Substitutions in a nanobody against a NIPSNAP domain-containing protein

The target was a NIPSNAP domain-containing protein, or possibly one domain of it: MVTCVIHYRVDADKLAEFEQYAKLWISLVNKFGGQHQGYFLPSEGDNNLAIAMFTFASLAKYEEYRNASFADEDCQAAFEYAKQTKCIQSYRRSFMRPVFGE

The starting binder was a 120-residue nanobody: QVQLVESGGGLVQPGGSLRLSCAASGFTFSSNIMTWVRQAPGKGPEWIAVIESNGSTLRTDSTKGRFTISRDNAKNTLYLQMTSLKPEDTALYYCAKESTSGEGGNLDYRGPGTQVTVSS

Folding the sequences together gives this model.
């Protein structure tokens, strides 16, 4: 299993837009065989930091998702939403090995 | 203005090697995720490799470790070292800057591409 962890720098004046972006992607990742573990938006502290986590069975399954997203109309609309609102300033993505309890 | 210009493609024999280059300008290259994508005639785009801003790379199964992505942040240049080339590697190769979305592979900015042709 592999977990993609994304650290976003978000525009603090556009958190409502980023929350809408997050809701779109939770369902889209799940649609393509991922398990989305949620988005975490600012509450107290750094008002520009958001984190997302989602898991695929393997990196090969993540690759299949990425290739499929090029042609998927809902994914393209979600990308366009982010571009038009400019709610995301930058992001950093890491692929990590998850560890769970019993 | 984001600009990406690929070079280094050409005709090569099976088993040969090529090194592709991508000159980037108009954005902060060192802070952006960069990728190589290829498109063979009659097929959809296929991502080849991704390099994170910190230099970490994502391997693809399609190349089975024959291709290596790298970057030189001082020169604003992305590279793809290709070895053990096969006829199925024949395609137009693009470098691309990933979109600001982060969740998938939308490529807002890409170059015109450089042709790689592998034939005997």

Residues are numbered sequentially along each chain, not by an antibody scheme. All structures and binding outcomes here are predictions, with no experimental affinity data behind them.

The site combined target helices, bearing Y21, W25, E63, R66, F70 and F79, with target strands, bearing Y8, Y39, F54, Y91, R93 and F95. The binder's CDR3 reached between them, placing E103 among aromatic side chains. Binder I33 in CDR1 and E52 and L58 in CDR2 met the strands, while framework residues P45, W47, T60 and D61 lay against the helical side.

The first step made E98Q in CDR3 of the starting design, the initial baseline, and gave a poorer predicted binder. Binder E98 had formed salt bridges with target R66 and R93 and a hydrogen bond with target Y91. The variant could not be placed reliably. Glutamine keeps the size of glutamate but lacks its charge, so the charge between the two arginines probably mattered.

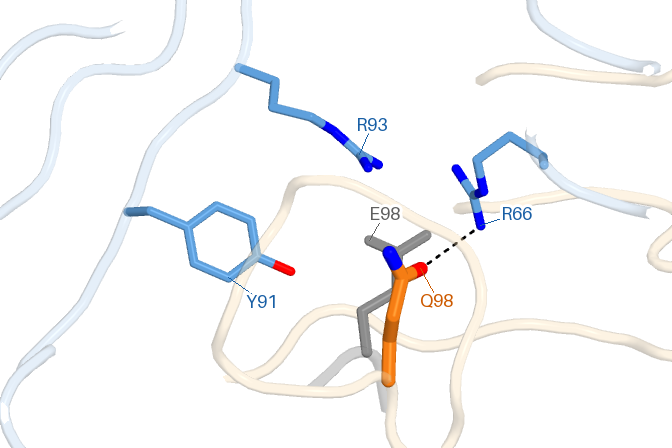
E98Q is shown with target R66, Y91 and R93, the old side chain in gray, the new one in orange and the target's residues in blue. Each close-up shows one of several predicted models, with close polar atoms joined by dashes; the text counts only contacts that most of the models share.

T100P/S101G, also in CDR3, was predicted to stabilize the complex greatly. Binder T100 had only grazed target I88 and Y91, whereas P100 rested against target F79, A82 and K83. G101 gave up the serine's packing against target Y21 and F79, but binder E103 gained contacts with target I6 and Y21, and binder V37 met target F70. Proline restricts the backbone and glycine permits unusual turns, so together they may have seated the loop better. Both entered the baseline.

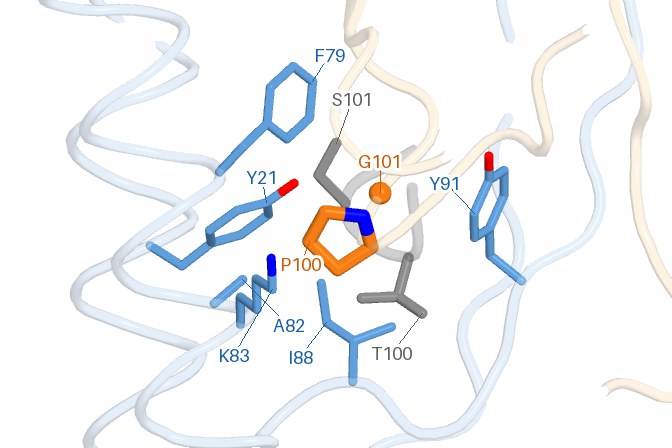
T100P/S101G is shown with target Y21, F79, A82, K83, I88 and Y91.

With I33R/E52T/P100A, one substitution in each CDR, the modelled interaction became much weaker. Binder I33 had lain against target Y91 and R93, E52 had paired with that arginine, and P100 had covered the helix around target F79. No dependable pose emerged. Adding a positive charge near target R93 while removing a negative one was a plausible cause, inseparable here from losing the proline.

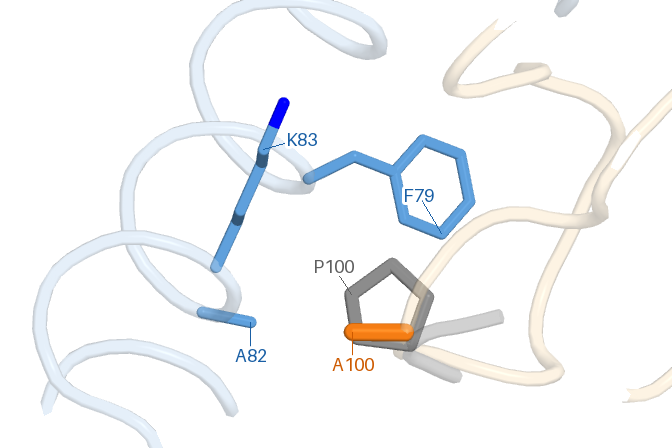
P100A is shown beside target F79, A82 and K83.

The CDR3 step G101V/G102W/G105Y produced a far poorer predicted binder. Binder G101 had made only light contact, while the backbone of G102 had hydrogen-bonded to target R93, and that of G105 to target S69 and Q76. The variant's placement was uncertain, but bulky replacements for the glycines may have kept the loop from fitting.

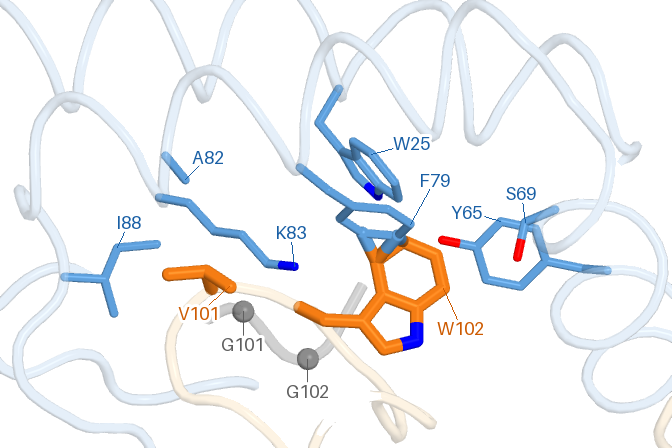
G101V/G102W appears among target W25, Y65, S69, F79, A82, K83 and I88.

E103Y, in the middle of CDR3, strengthened the modelled interaction. The glutamate had sat against target I6, Y21 and W25, hydrogen-bonding to target Y8, Y21 and Y39. Tyrosine kept that packing and extended it to target V29, Y39 and F54, with hydrogen bonds to target H36 and Y39. A neutral ring with a polar tip probably suited this aromatic pocket better than a charge, which is costly to bury. Although binder P100 lost its packing with target A82 and K83, Y103 joined the baseline.

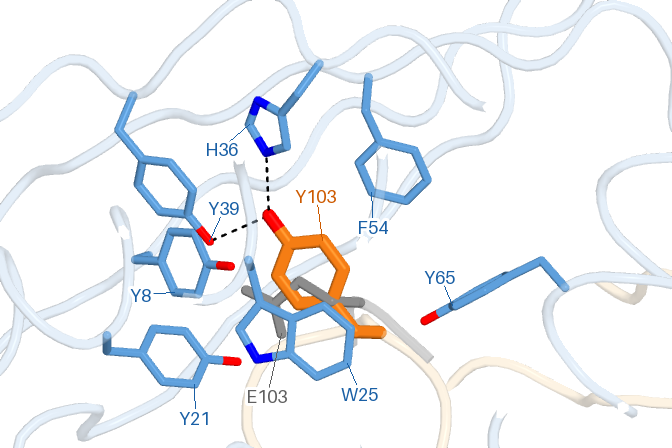
E103Y is shown with target Y8, Y21, W25, H36, Y39, F54 and Y65.

T35L/E98F/N106Y, spanning CDR1 and CDR3, was predicted to destabilize the complex severely. Binder T35 had brushed target R66, N106 had leaned on target F79, and E98 had bridged target R66 and R93. The new contacts could not be assigned. Losing the salt bridges would agree with E98Q, though the other substitutions may have added to the cost.

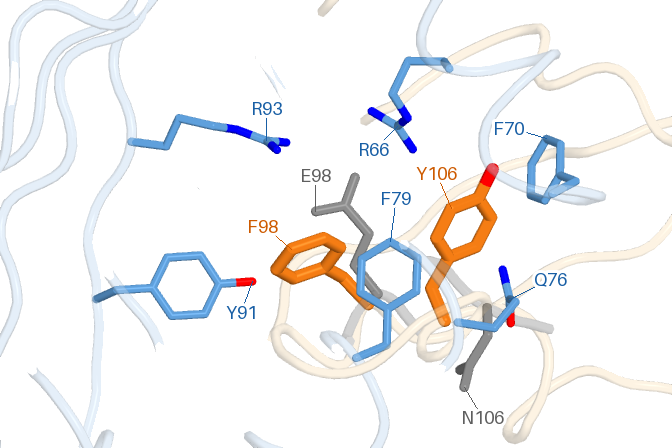
E98F/N106Y is laid onto the earlier design's pose, with target R66, F70, Q76, F79, Y91 and R93.

E52I/Y103W/N106T, in CDR2 and CDR3, gave a much poorer predicted binder. It removed binder E52's salt bridge to target R93, replaced the pocket tyrosine and altered the residue against target F79. Tryptophan is larger than tyrosine and lacks its hydroxyl, so it may have fitted badly, but without a trustworthy pose or a separate test this remained conjecture.

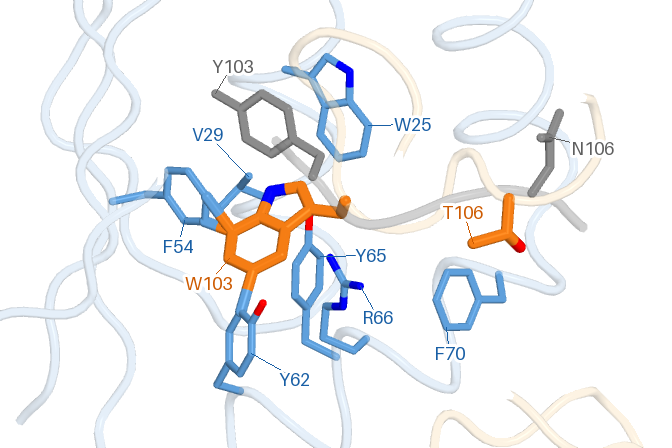
Y103W/N106T is shown with target W25, V29, F54, Y62, Y65, R66 and F70.

After G104Y/N106Y/Y109A in CDR3, the modelled interaction was far weaker. Binder Y104 pressed against target W25, Y65 and S69, where glycine had made only glancing contacts. Y106 stayed on target F79, and A109 lost a faint contact with target K83. Meanwhile binder Y103 lost its packing with target Y21 and its backbone hydrogen bond to target Y65, suggesting that added bulk had shifted it.

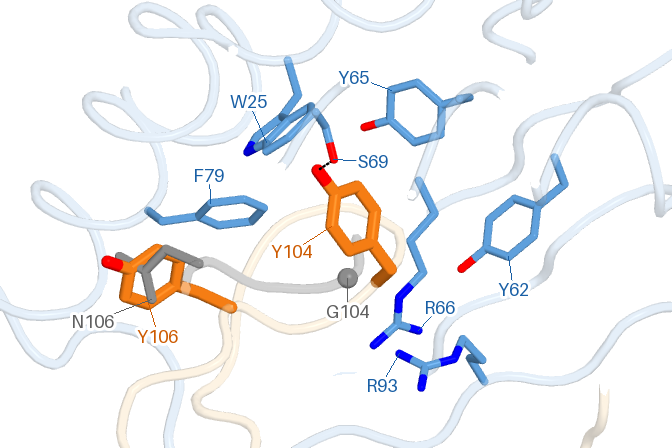
G104Y/N106Y appears with target W25, Y62, Y65, R66, S69, F79 and R93.

Y103P alone was predicted to destabilize the complex greatly. Proline still touched target W25, V29 and F54, and its backbone bonded to target Y62 and R93, but the tyrosine's contacts with target I6, Y21, H36 and Y39 were gone. Binder G102 also lost its bond to target R93. The small ring probably underfilled the pocket while bending the loop.

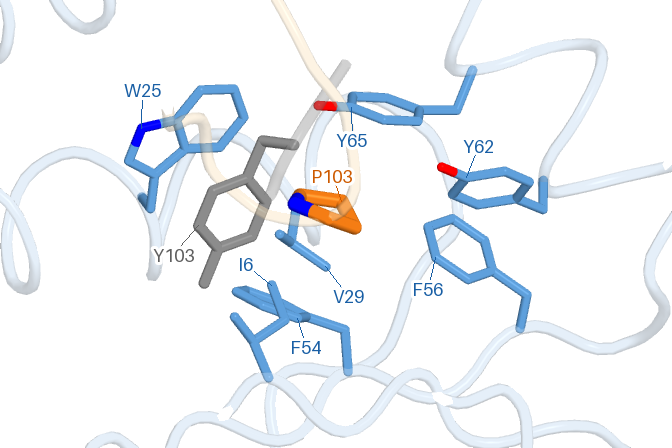
Y103P is shown among target I6, W25, V29, F54, F56, Y62 and Y65.

G102A/Y103K/N106G made the nanobody a far poorer predicted binder. In the baseline these CDR3 residues had bonded to target R93, filled the pocket and covered target F79, respectively; the variant had no reliable pose. Lysine would bring a charge back into the aromatic pocket, a likely penalty, although moving a glycine within the loop could also have changed its shape.

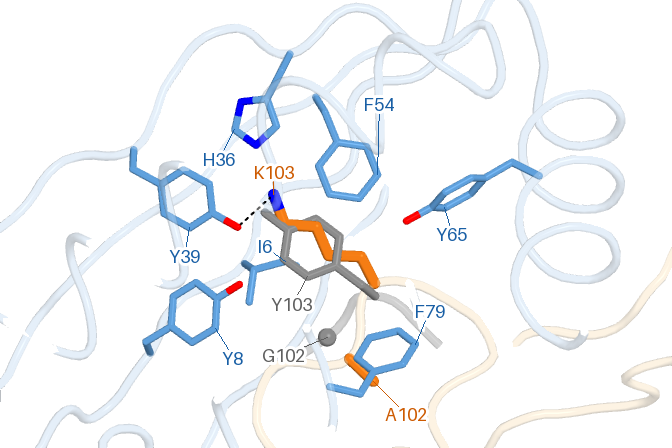
G102A/Y103K is shown with target I6, Y8, H36, Y39, F54, Y65 and F79.

S99D/G101A/G102R weakened the modelled interaction sharply. These CDR3 positions had made backbone hydrogen bonds to target Y91, Y8 and R93, respectively, and binder S99 had also touched target F79. Where the variant sat was unclear. Such bonds need precise geometry, which side chains added to the glycines may have disturbed.

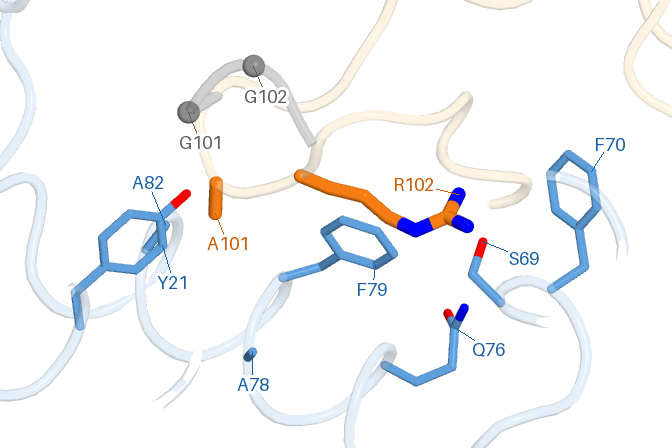
G101A/G102R is laid onto the earlier design's pose, with target Y21, S69, F70, Q76, A78, F79 and A82.

The step G101A/G102E yielded a much poorer predicted binder. Binder A101 now lay against target Y91 and E102 against target W25, but the glycines' backbone bonds to target Y8 and R93 disappeared. Binder Y103 also lost contacts with target Y21 and H36. With only the glycines changed, this was the clearest sign that at least one was needed to seat the loop.

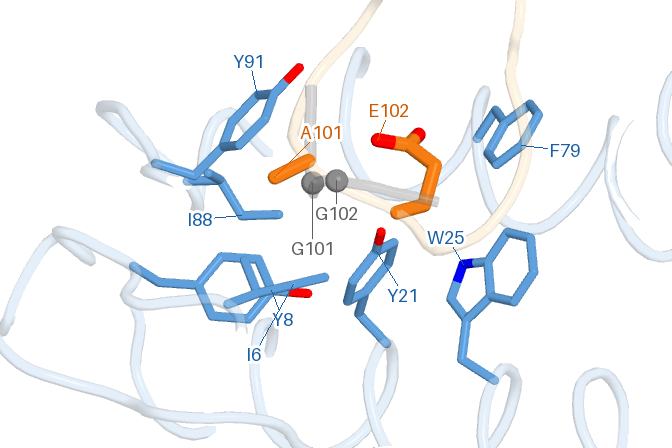
G101A/G102E appears with target I6, Y8, Y21, W25, F79, I88 and Y91.

For S99R/G105A in CDR3, the prediction was a greatly destabilized complex. Binder A105 gained packing against target F70, but R99 only skimmed target F79 and Y91, where serine had supplied packing and a backbone hydrogen bond. The long, positive arginine may have been unsuitable beside a site already holding arginines, though it was not tested alone.

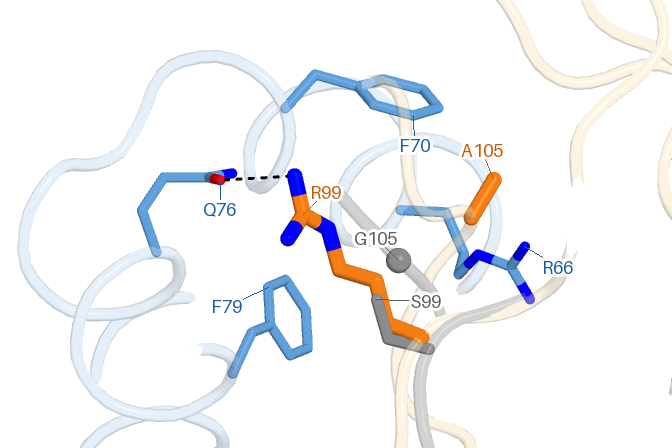
S99R/G105A is shown beside target R66, F70, Q76 and F79.

T35D/G105T/L107I, in CDR1 and CDR3, left the modelled interaction about unchanged. In place of marginal contacts, binder D35 formed a salt bridge with target R66, and T105 hydrogen-bonded to that arginine and met target F70. Binder I107, however, lost most of the leucine's contact with target F70. Gains and losses may have cancelled, and the baseline was retained.

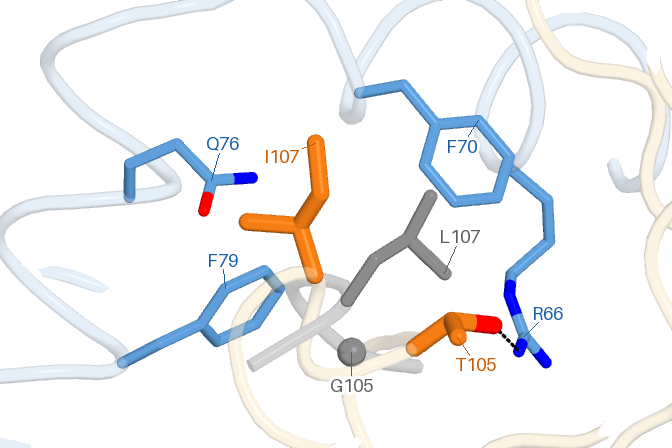
G105T/L107I is shown with target R66, F70, Q76 and F79.

G102R/G105R/N106G, within CDR3, was a far poorer predicted binder. It replaced the glycine bonded to target R93, another near target R66, and the asparagine against target F79. No convincing pose was found. Crowding and repulsion from the target's arginines were both reasonable explanations.

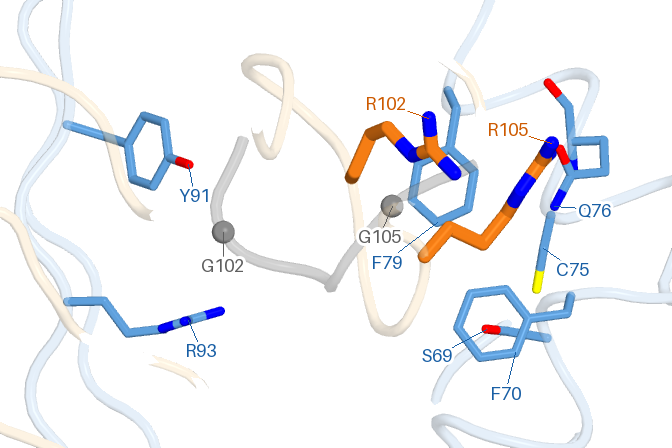
G102R/G105R is laid onto the earlier design's pose, with target S69, F70, C75, Q76, F79, Y91 and R93.

I33D/E52Q/L58F, in CDR1 and CDR2, was predicted to stabilize the complex. Binder D33 kept the isoleucine's packing against target Y91, adding a hydrogen bond to it and a salt bridge to target R93. Q52 exchanged the glutamate's salt bridge for hydrogen bonds to that arginine's side chain and backbone. F58 stayed against target Y62 and F95 but left target L59, and binder S99 lost its backbone bond to target Y91. The richer polar network around target R93 may explain the gain, though no substitution was isolated. All were carried forward.

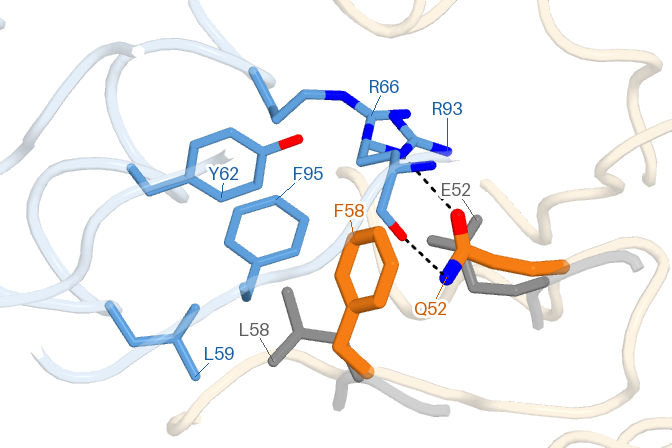
E52Q/L58F is shown with target L59, Y62, R66, R93 and F95.

The best design, a far better predicted binder than the start, carried I33D/E52Q/L58F/T100P/S101G/E103Y: QVQLVESGGGLVQPGGSLRLSCAASGFTFSSNDMTWVRQAPGKGPEWIAVIQSNGSTFRTDSTKGRFTISRDNAKNTLYLQMTSLKPEDTALYYCAKESPGGYGGNLDYRGPGTQVTVSS

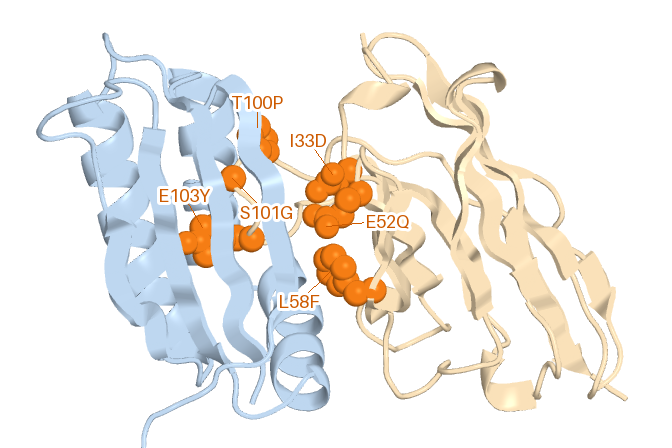
The whole final complex is shown with the target in pale blue, the binder in pale orange and the side chains that differ from the start as orange spheres.

For this target, the predictions favored tyrosine at binder position 103, filling the aromatic pocket and bonding to target H36 and Y39, and glutamate at 98, between target R66 and R93. Single substitutions supported both. Grouped substitutions favored a compact CDR3 with S99, P100 and glycines at 101, 102 and 104, along with an acidic residue at 33 and a hydrogen-bonding one at 52 facing target R93. Binder F58 covered target Y62 and F95, while binder V37, P45, W47 and L107 supplied nonpolar packing around target F70.

The predictions disfavored neutralizing binder position 98, placing a charge or proline at 103, and combinations that enlarged the glycines flanking the pocket tyrosine or brought arginines toward the target's own. Binder position 105 was more forgiving, accepting threonine in one combination without a predicted loss.